# Mutating a minibinder against a YkgJ family protein

The surface this binder covers is part helix and part loop. The helical stretch displays leucine, phenylalanine and histidine beside a glutamate, while the loops offer another phenylalanine, exposed backbone and several charged side chains. It belongs to a YkgJ family cysteine cluster protein from Planctomycetota.

Target sequence: MTAAAAGSESGAGVPEQSGAGEPWYREGLQFTCTQCGDCCTGAPGDVWVTDEELREIADYLGKPIGEIRLFHTRLIRGRMLLTEFGNGDCTFFDPRGRKCTVYKARPVQCRTWPFWNSHLASPQAWQSVCEKCPGSGEGAFFSLEQIQERASRIDM

Starting minibinder, 89 residues: RLEEILKRLLKRAFPEDADDVRVQPLRDDNRFYVTLDRLKIEALIELRMENGRIVEPEVAVPSSASEENKRIVRRVAREAVEEYRRLRR

Predicted complex (target, then binder):
Amino acid sequence: MTAAAAGSESGAGVPEQSGAGEPWYREGLQFTCTQCGDCCTGAPGDVWVTDEELREIADYLGKPIGEIRLFHTRLIRGRMLLTEFGNGDCTFFDPRGRKCTVYKARPVQCRTWPFWNSHLASPQAWQSVCEKCPGSGEGAFFSLEQIQERASRIDM
Amino acid sequence: RLEEILKRLLKRAFPEDADDVRVQPLRDDNRFYVTLDRLKIEALIELRMENGRIVEPEVAVPSSASEENKRIVRRVAREAVEEYRRLRR
């Protein structure tokens, strides 16, 4: 008599899940970076960087790493992050073309956008990203495994 | 106000490229990023504080900049800080 499922309901109030424990984005998501610049401008965002990531940027630009550290970083409680102008724009953002000047050498935090754990926590969190990032929800297809790989590279 | 003084003095120092002068404060409010794209000038001007007073600014210019342009930018930064200090008296 454990079949309490007789006549049970469509789970209108039950989250749809095809397998217990599978994430809501198991069928994949779409994303294409349109290089709109919205993630590089406006409200301050802390972009954490490692020395290795700065070296990659320096190599990409053909500049000494000491110049990159001096011009483009700051410290918060001993941790290094990319600095911003007073208006919140990343110092690598070129407002004339609205593009990141180091796009191919972006830190892991920027390179894994929009597939961060915080954005993937619920469909609603993802929808909020789609509202501010025009390429999120559209474009190239990313499988569950591809999304999880990106989310695992940095816990945002 | 220092941003405005810097912009004005840079435009005077580079009159043929005055429309290309950009001065942007960094988020920490004590560093100012300066560019003139056509001349390939890039500089960071940092205010230095000792005992609560602004002293000579520190200026960083990439090694690729000409020595003449480095000298001009450093001179402008010093003049701007001097003018800024006078206005605050």
């Amino acid at each position: 008599m454990t079949a309490a499922a007789a006549g049970s309901e469509s789970g209108a109030g039950v989250p749809e899940q095809s397998g217990a424990g599978e994430p809501w984005y198991r069928e994949g998501l779409q994303f294409t970076c349109t290089q709109c610049g919205d993630c590089c401008t406006g409200a301050p965002g802390d972009v954490w960087v490692t020395d290795e990531e700065l070296r990659e940027i320096a190599d990409y630009l053909g500049k000494p790493i000491g110049e990159i550290r001096l011009f483009h970083t700051r410290l918060i409680r001993g941790r290094m992050l990319l600095t911003e102008f007073g208006n919140g724009d990343c110092t690598f953002f070129d407002p004339r073309g609205r593009k990141c000047t180091v796009y191919k050498a972006r830190p892991v935090q920027c390179r894994t956008w929009p597939f961060w754990n915080s954005h993937l926590a619920s469909p609603q969190a993802w929808q909020s990203v789609c509202e501010k990032c025009p390429g999120s929800g559209e474009g190239a297809f990313f499988s569950l495994e591809q999304i999880q790989e990106r989310a695992s590279r940095i816990d945002m | 106000r220092l941003e405005e003084i810097l912009k004005r003095l840079l435009k005077r120092a580079f009159p043929e490229d005055a429309d290309d002068v950009r001065v942007q404060p960094l988020r920490d409010d004590n560093r100012f990023y300066v560019t003139l794209d056509r001349l390939k000038i890039e500089a960071l001007i940092e205010l230095r504080m000792e005992n609560g007073r602004i002293v000579e600014p520190e200026v960083a210019v990439p090694s690729s900049a000409s020595e003449e342009n480095k000298r001009i930018v450093r001179r402008v930064a010093r003049e701007a800080v001097e003018e800024y200090r006078r206005l605050r008296r």

All structures and outcomes here are computed, not measured. Each mutant is made from the best binder so far, the incumbent, and compared with it. Mutations carry forward only when a mutant becomes the incumbent.

## 1. Position 22

Is arginine 22 to lysine affinity-enhancing, affinity-reducing or affinity-neutral?

Result: Predicted to be neutral. Arg22, on the binder's first strand, only grazes target Pro95, and lysine makes no lasting contact, so little appears to be lost.

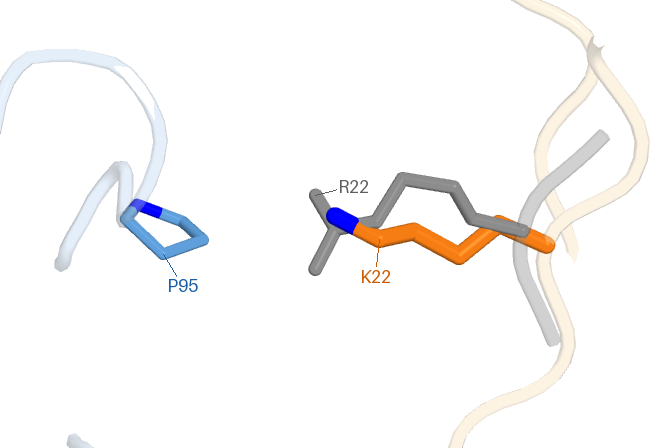
Arginine 22 to lysine near target Pro95, with the old side chain gray, the new one orange and the target blue. In every panel, a dashed line is a polar contact in that particular model; only those that persist from model to model count as bonds in the text.

## 2. Positions 20, 26 and 27

How do aspartate 20 to serine, leucine 26 to glutamate and arginine 27 to serine change affinity?

Result: They are predicted to lower it sharply, leaving the binder without a reliable placement. Among these loop residues, Asp20 only brushes target Arg96, but Leu26 rests against target Phe85, and Arg27 forms salt bridges with target Asp46 and Glu84. Losing those bridges or putting a charge beside the ring could each be costly.

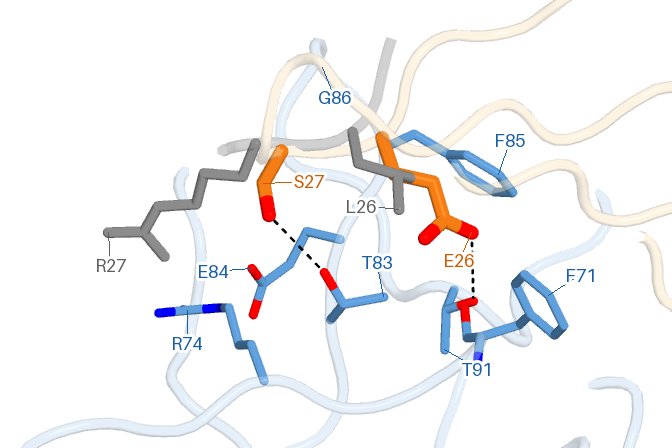
Arginine 27 to serine and leucine 26 to glutamate, near target Arg74, Glu84 and Phe85.

## 3. Position 60

Is alanine 60 to leucine expected to enhance or reduce affinity?

Result: Expected to do neither. Ala60, on the fourth strand, touches target Leu70 and Phe71. Leucine touches only Leu70, so its extra bulk apparently buys nothing.

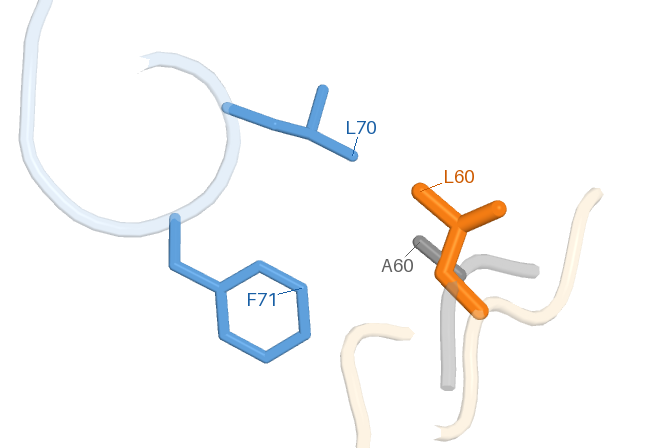
Alanine 60 to leucine beside target Leu70 and Phe71.

## 4. Position 89

Arginine 89 to glutamine: keep or toss?

Result: Either, as predicted binding is about the same, so the incumbent stays. Neither side chain engages the target from the binder's tail. Elsewhere, binder Arg27 loses its contacts with target Asp46 and Arg74, suggesting these are dispensable.

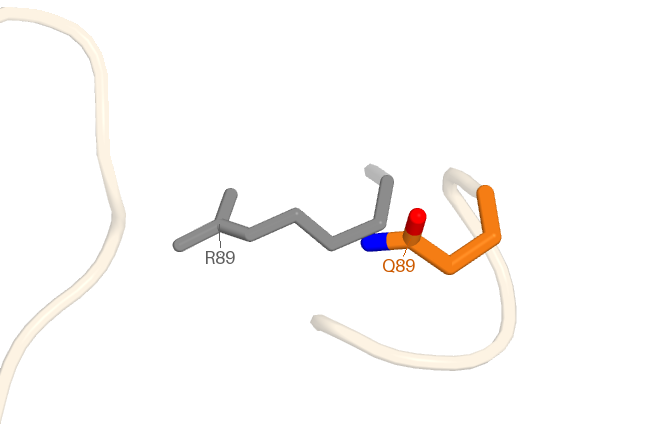
Arginine 89 to glutamine, with no target residue close enough to draw.

## 5. Position 27

How should arginine 27 to glutamine be categorised?

Result: Predicted to be affinity-reducing, and the bound arrangement becomes uncertain. Arg27 holds target Glu84 through both a salt bridge and a backbone hydrogen bond. Glutamine has the same backbone but is shorter and uncharged, so arginine's charge or reach probably matters.

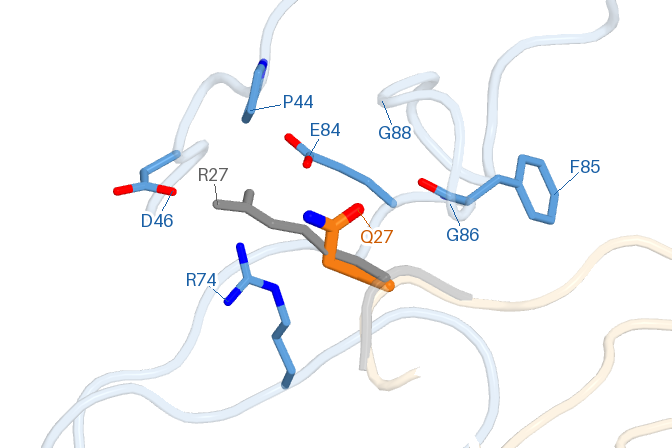
Arginine 27 to glutamine among target Asp46, Arg74 and Glu84.

## 6. Position 62

How does proline 62 to threonine change affinity?

Result: It is predicted to raise it, and this mutant becomes the incumbent. Both residues lie against target Glu67 and Phe71, but the binder's neighbouring Ser63 gains a hydrogen bond to Glu67. Removing proline's rigid ring may let the loop settle against the helix.

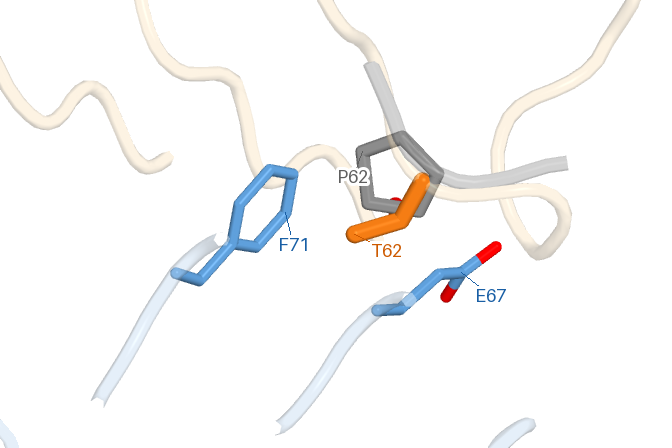
Proline 62 to threonine beside target Glu67 and Phe71.

## 7. Position 26

Is leucine 26 to isoleucine expected to enhance or reduce affinity?

Result: Expected to enhance it, so Ile26 joins Thr62 in the incumbent. The contact with target Phe85 persists, and binder Arg27 now also leans on target Pro44. Isoleucine branches closer to the backbone, which may shape this loop more favourably while keeping it hydrophobic.

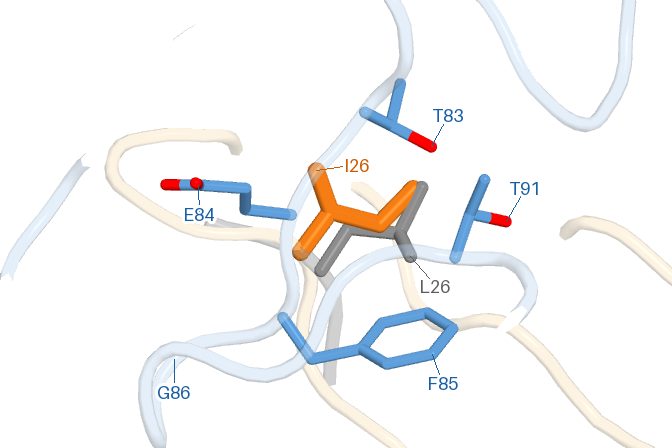
Leucine 26 to isoleucine near target Glu84, Phe85 and Gly86.

## 8. Position 60

Alanine 60 to histidine: keep or toss?

Result: Either; modelled binding hardly moves, and alanine stays. In this incumbent Ala60 touches only target Phe71, whereas histidine reaches Leu70 too. Binder Arg22 also gains a salt bridge to target Asp94. The contacts do not explain why these additions bring no benefit.

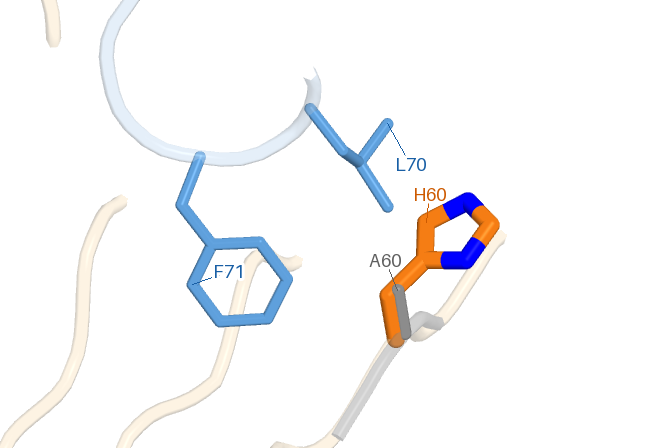
Alanine 60 to histidine beside target Leu70 and Phe71.

## 9. Positions 27, 33 and 44

Which category fits arginine 27 to asparagine, tyrosine 33 to glutamate and leucine 44 to methionine?

Result: Predicted to be strongly affinity-reducing, with no dependable bound structure. In the incumbent, Arg27 pairs with target Glu84, second-strand Tyr33 nestles among target Phe71, His72 and Phe85, and third-strand Leu44 meets target Leu70 and Phe71. Replacing Arg27 alone hurts in mutant 5, and a carboxylate among aromatic rings plausibly adds to the damage.

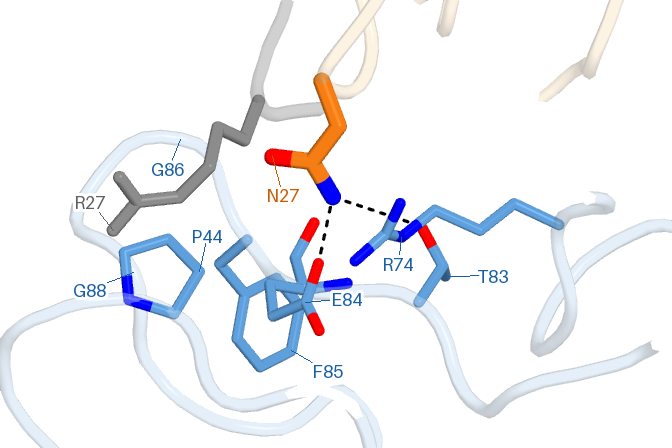
Arginine 27 to asparagine near target Pro44, Glu84 and Gly86.

## 10. Positions 22, 25 and 42

What do arginine 22 to glycine, proline 25 to arginine and glutamate 42 to leucine do to affinity?

Result: Predicted affinity falls steeply. Position 42, on the third strand, trades its salt bridge with target Lys63 for a nonpolar contact with Phe71. Position 25 keeps its backbone hydrogen bond to target Gly86, while Gly22 makes no contact and may loosen the first strand. Binder Tyr33 also shifts away from target His72. The blame cannot be assigned to one mutation.

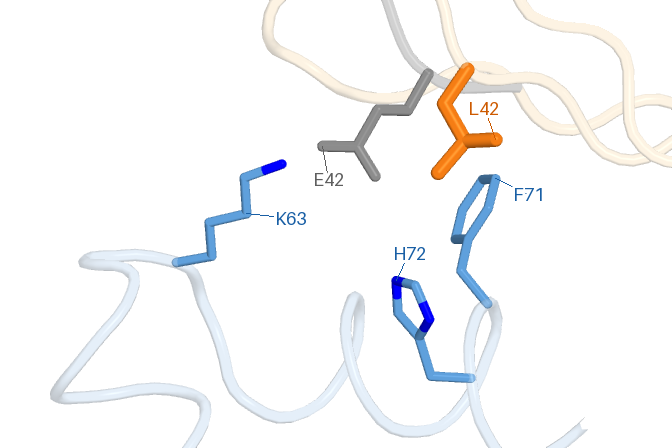
Glutamate 42 to leucine near target Lys63, Phe71 and His72.

## 11. Positions 26, 42 and 62

Should isoleucine 26 to asparagine, glutamate 42 to leucine and threonine 62 to serine enhance or reduce affinity?

Result: They are expected to reduce it greatly. Polar Asn26 only skims target Phe85, Ser62 scarcely reaches target Glu67 and Phe71, and Leu42 again forfeits the bridge to target Lys63. Binder Arg27 also loses its backbone bond to target Glu84. Several anchors seem to loosen together.

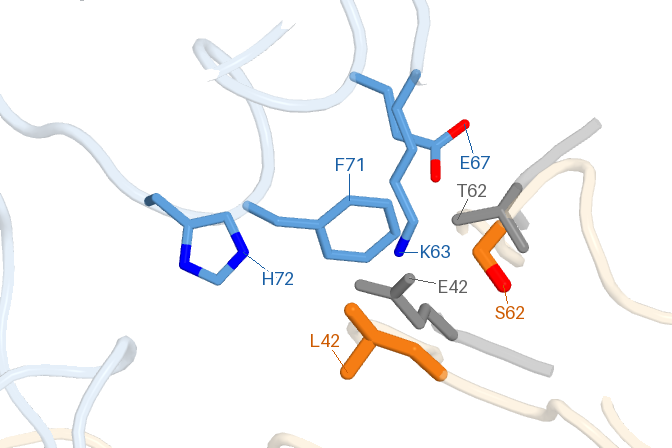
Glutamate 42 to leucine and threonine 62 to serine, near target Lys63, Glu67 and Phe71.

## 12. Positions 19, 20 and 22

Aspartate 19 to glutamine, aspartate 20 to threonine and arginine 22 to tyrosine: keep or toss?

Result: Either; predicted binding is similar, so the incumbent stands. Position 19 remains off the interface, and position 20 still just grazes target Arg96. Tyr22 removes a positive charge near Arg96 and rests on target Pro95, sensible chemistry that brings no clear gain in this combination.

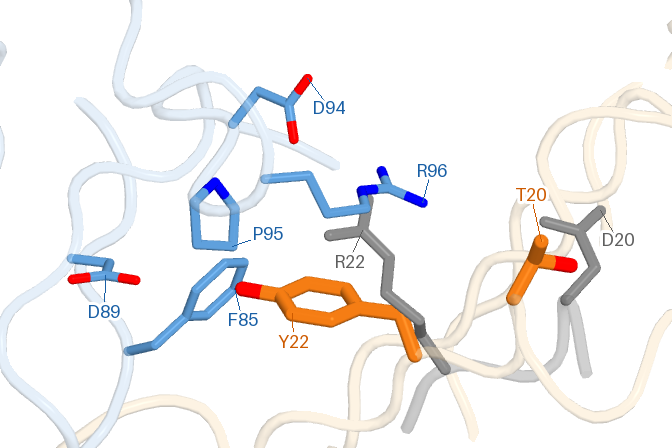
Arginine 22 to tyrosine and aspartate 20 to threonine, near target Asp94, Pro95 and Arg96.

## 13. Positions 22, 60 and 62

Are arginine 22 to leucine, alanine 60 to histidine and threonine 62 to alanine together enhancing, reducing or neutral?

Result: Predicted to be affinity-enhancing, and all three enter the incumbent. Leu22 replaces a like-charge encounter with a fit against target Pro95 and Arg96, and binder Asp20 and Thr35 gain hydrogen bonds to that arginine. His60 spans target Leu70 and Phe71, while Ala62 keeps Phe71 but lets go of Glu67. Since His60 alone is neutral in mutant 8, Leu22 is a tempting explanation, but no mutant isolates it.

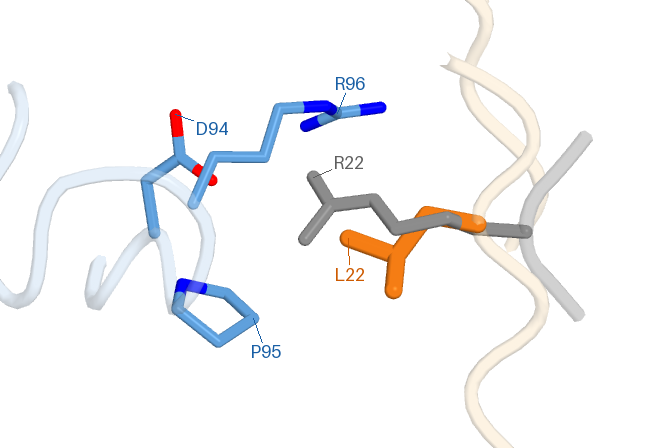
Arginine 22 to leucine beside target Asp94, Pro95 and Arg96.

## 14. Position 36

How does leucine 36 to glutamine change affinity?

Result: Predicted affinity is essentially unchanged. This second-strand position loses a glancing contact with target Arg96. Binder Thr35 loses a hydrogen bond to the same residue, apparently at little cost.

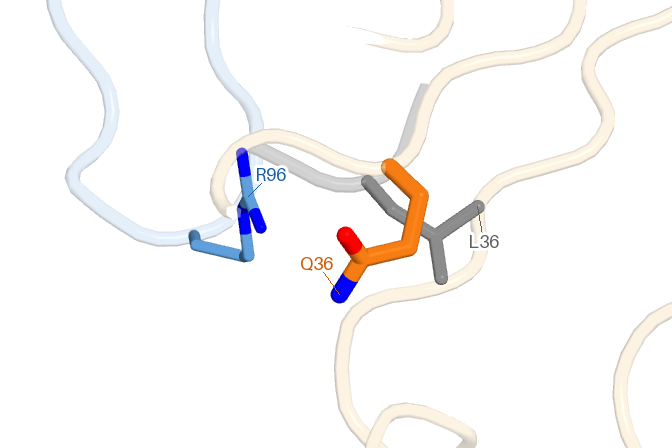
Leucine 36 to glutamine near target Arg96.

## 15. Positions 22, 42 and 60

Are leucine 22 to glycine, glutamate 42 to glutamine and histidine 60 to arginine expected to enhance or reduce affinity?

Result: Expected to reduce it. Gly22 gives up target Pro95 and Arg96, and the recently gained hydrogen bonds to Arg96 disappear. Gln42 keeps glutamate's contacts with target Phe71 and His72 but loses the Lys63 salt bridge. Arg60 retains only target Leu70. Any of these losses could contribute.

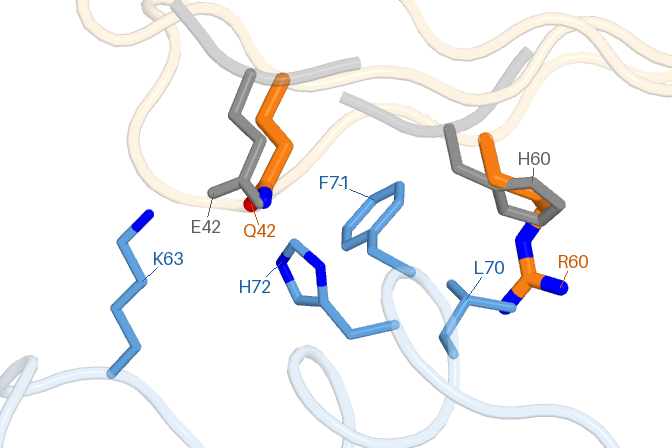
Glutamate 42 to glutamine and histidine 60 to arginine, near target Lys63, Leu70, Phe71 and His72.

## 16. Position 40

Lysine 40 to asparagine: keep or toss?

Result: Either; computed binding holds level, and lysine stays. This third-strand position has no persistent target contact before or after.

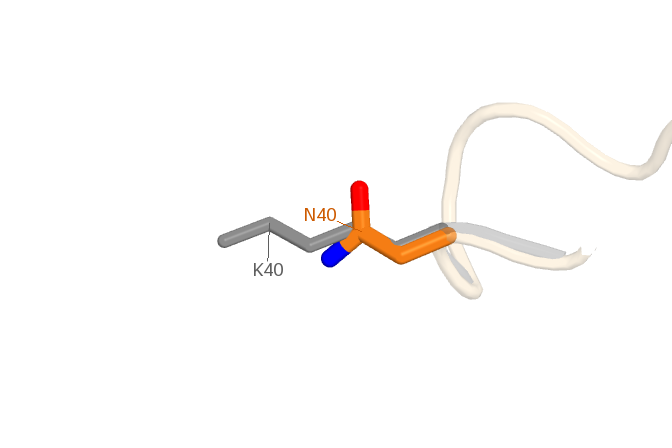
Lysine 40 to asparagine, with no target residue within drawing range.

## 17. Position 37

How should aspartate 37 to asparagine be categorised?

Result: Predicted to be affinity-neutral. Loop residue Asp37 forms a salt bridge with target Arg96 but also sits near the target's negative Asp94. Asparagine only brushes both, so the lost attraction and relieved repulsion may cancel.

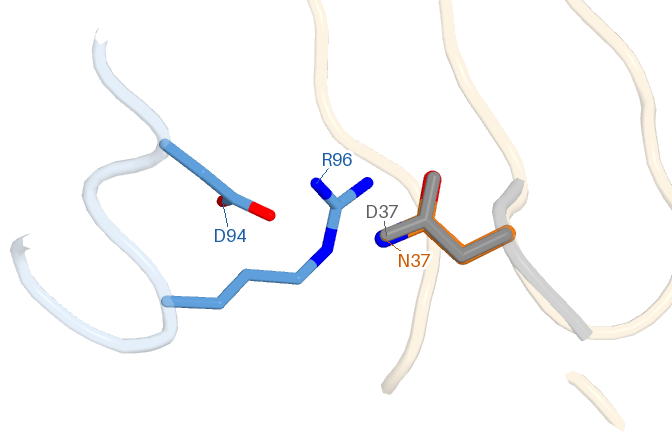
Aspartate 37 to asparagine near target Asp94 and Arg96.

## 18. Position 14

How does phenylalanine 14 to tyrosine change affinity?

Result: It is predicted to leave it about the same. Neither ring engages the target from this loop, so the added hydroxyl presumably has nothing to offer the interface.

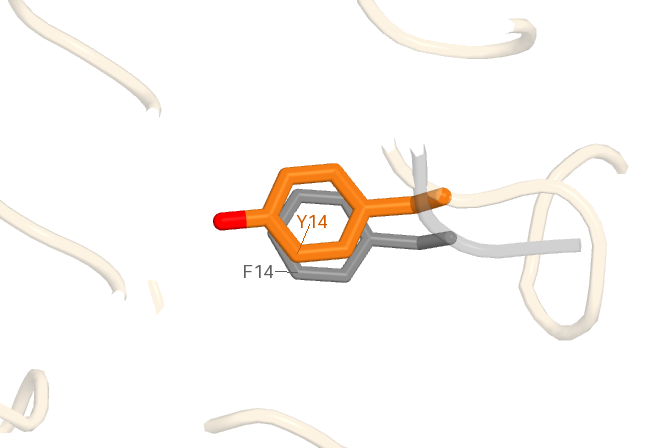
Phenylalanine 14 to tyrosine, with no target residue near enough to show.

## What this target wants

The best design is mutant 13, with a confidently modelled interface and far better predicted binding than the start. It carries arginine 22 to leucine, leucine 26 to isoleucine, alanine 60 to histidine and proline 62 to alanine, by way of threonine.

Final sequence: RLEEILKRLLKRAFPEDADDVLVQPIRDDNRFYVTLDRLKIEALIELRMENGRIVEPEVHVASSASEENKRIVRRVAREAVEEYRRLRR

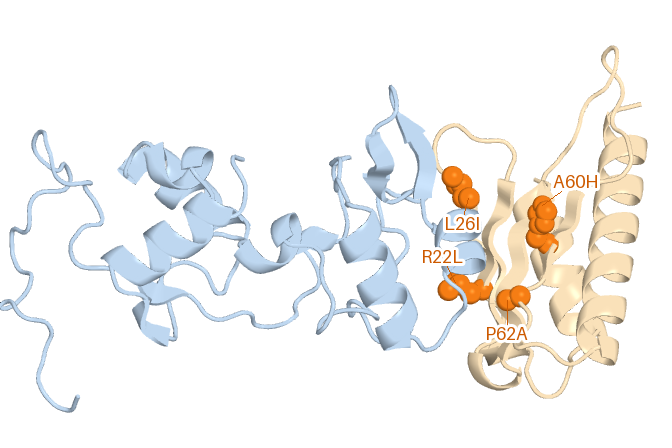
The final complex, with the target pale blue, the binder pale orange and side chains that differ from the start as orange spheres.

The predictions favor a binder that covers target Phe71 and Phe85 with nonpolar or aromatic side chains, here Ile26, Tyr33 and Leu44. Of these, only position 26 is tested alone, and isoleucine outdoes leucine there. Around that patch they favor binder Arg27 against target Glu84 and, judging from combined mutations only, binder Glu42 against target Lys63. Backbone hydrogen bonds from binder positions 25 and 27 fasten the target loop at Gly86 and Glu84.

At the binder's edges, the preferred designs have threonine or alanine rather than proline at 62, and the best has leucine at 22 against target Pro95 and Arg96. Position 60 accepts alanine, leucine or histidine.

The clearest thing to avoid is shortening and neutralising Arg27. Polar residues at 26, glutamate at 33, glycine at 22 and an uncharged residue at 42 are also suspect, though each appears only alongside other mutations. The single mutations away from the interface leave predicted binding about where it is.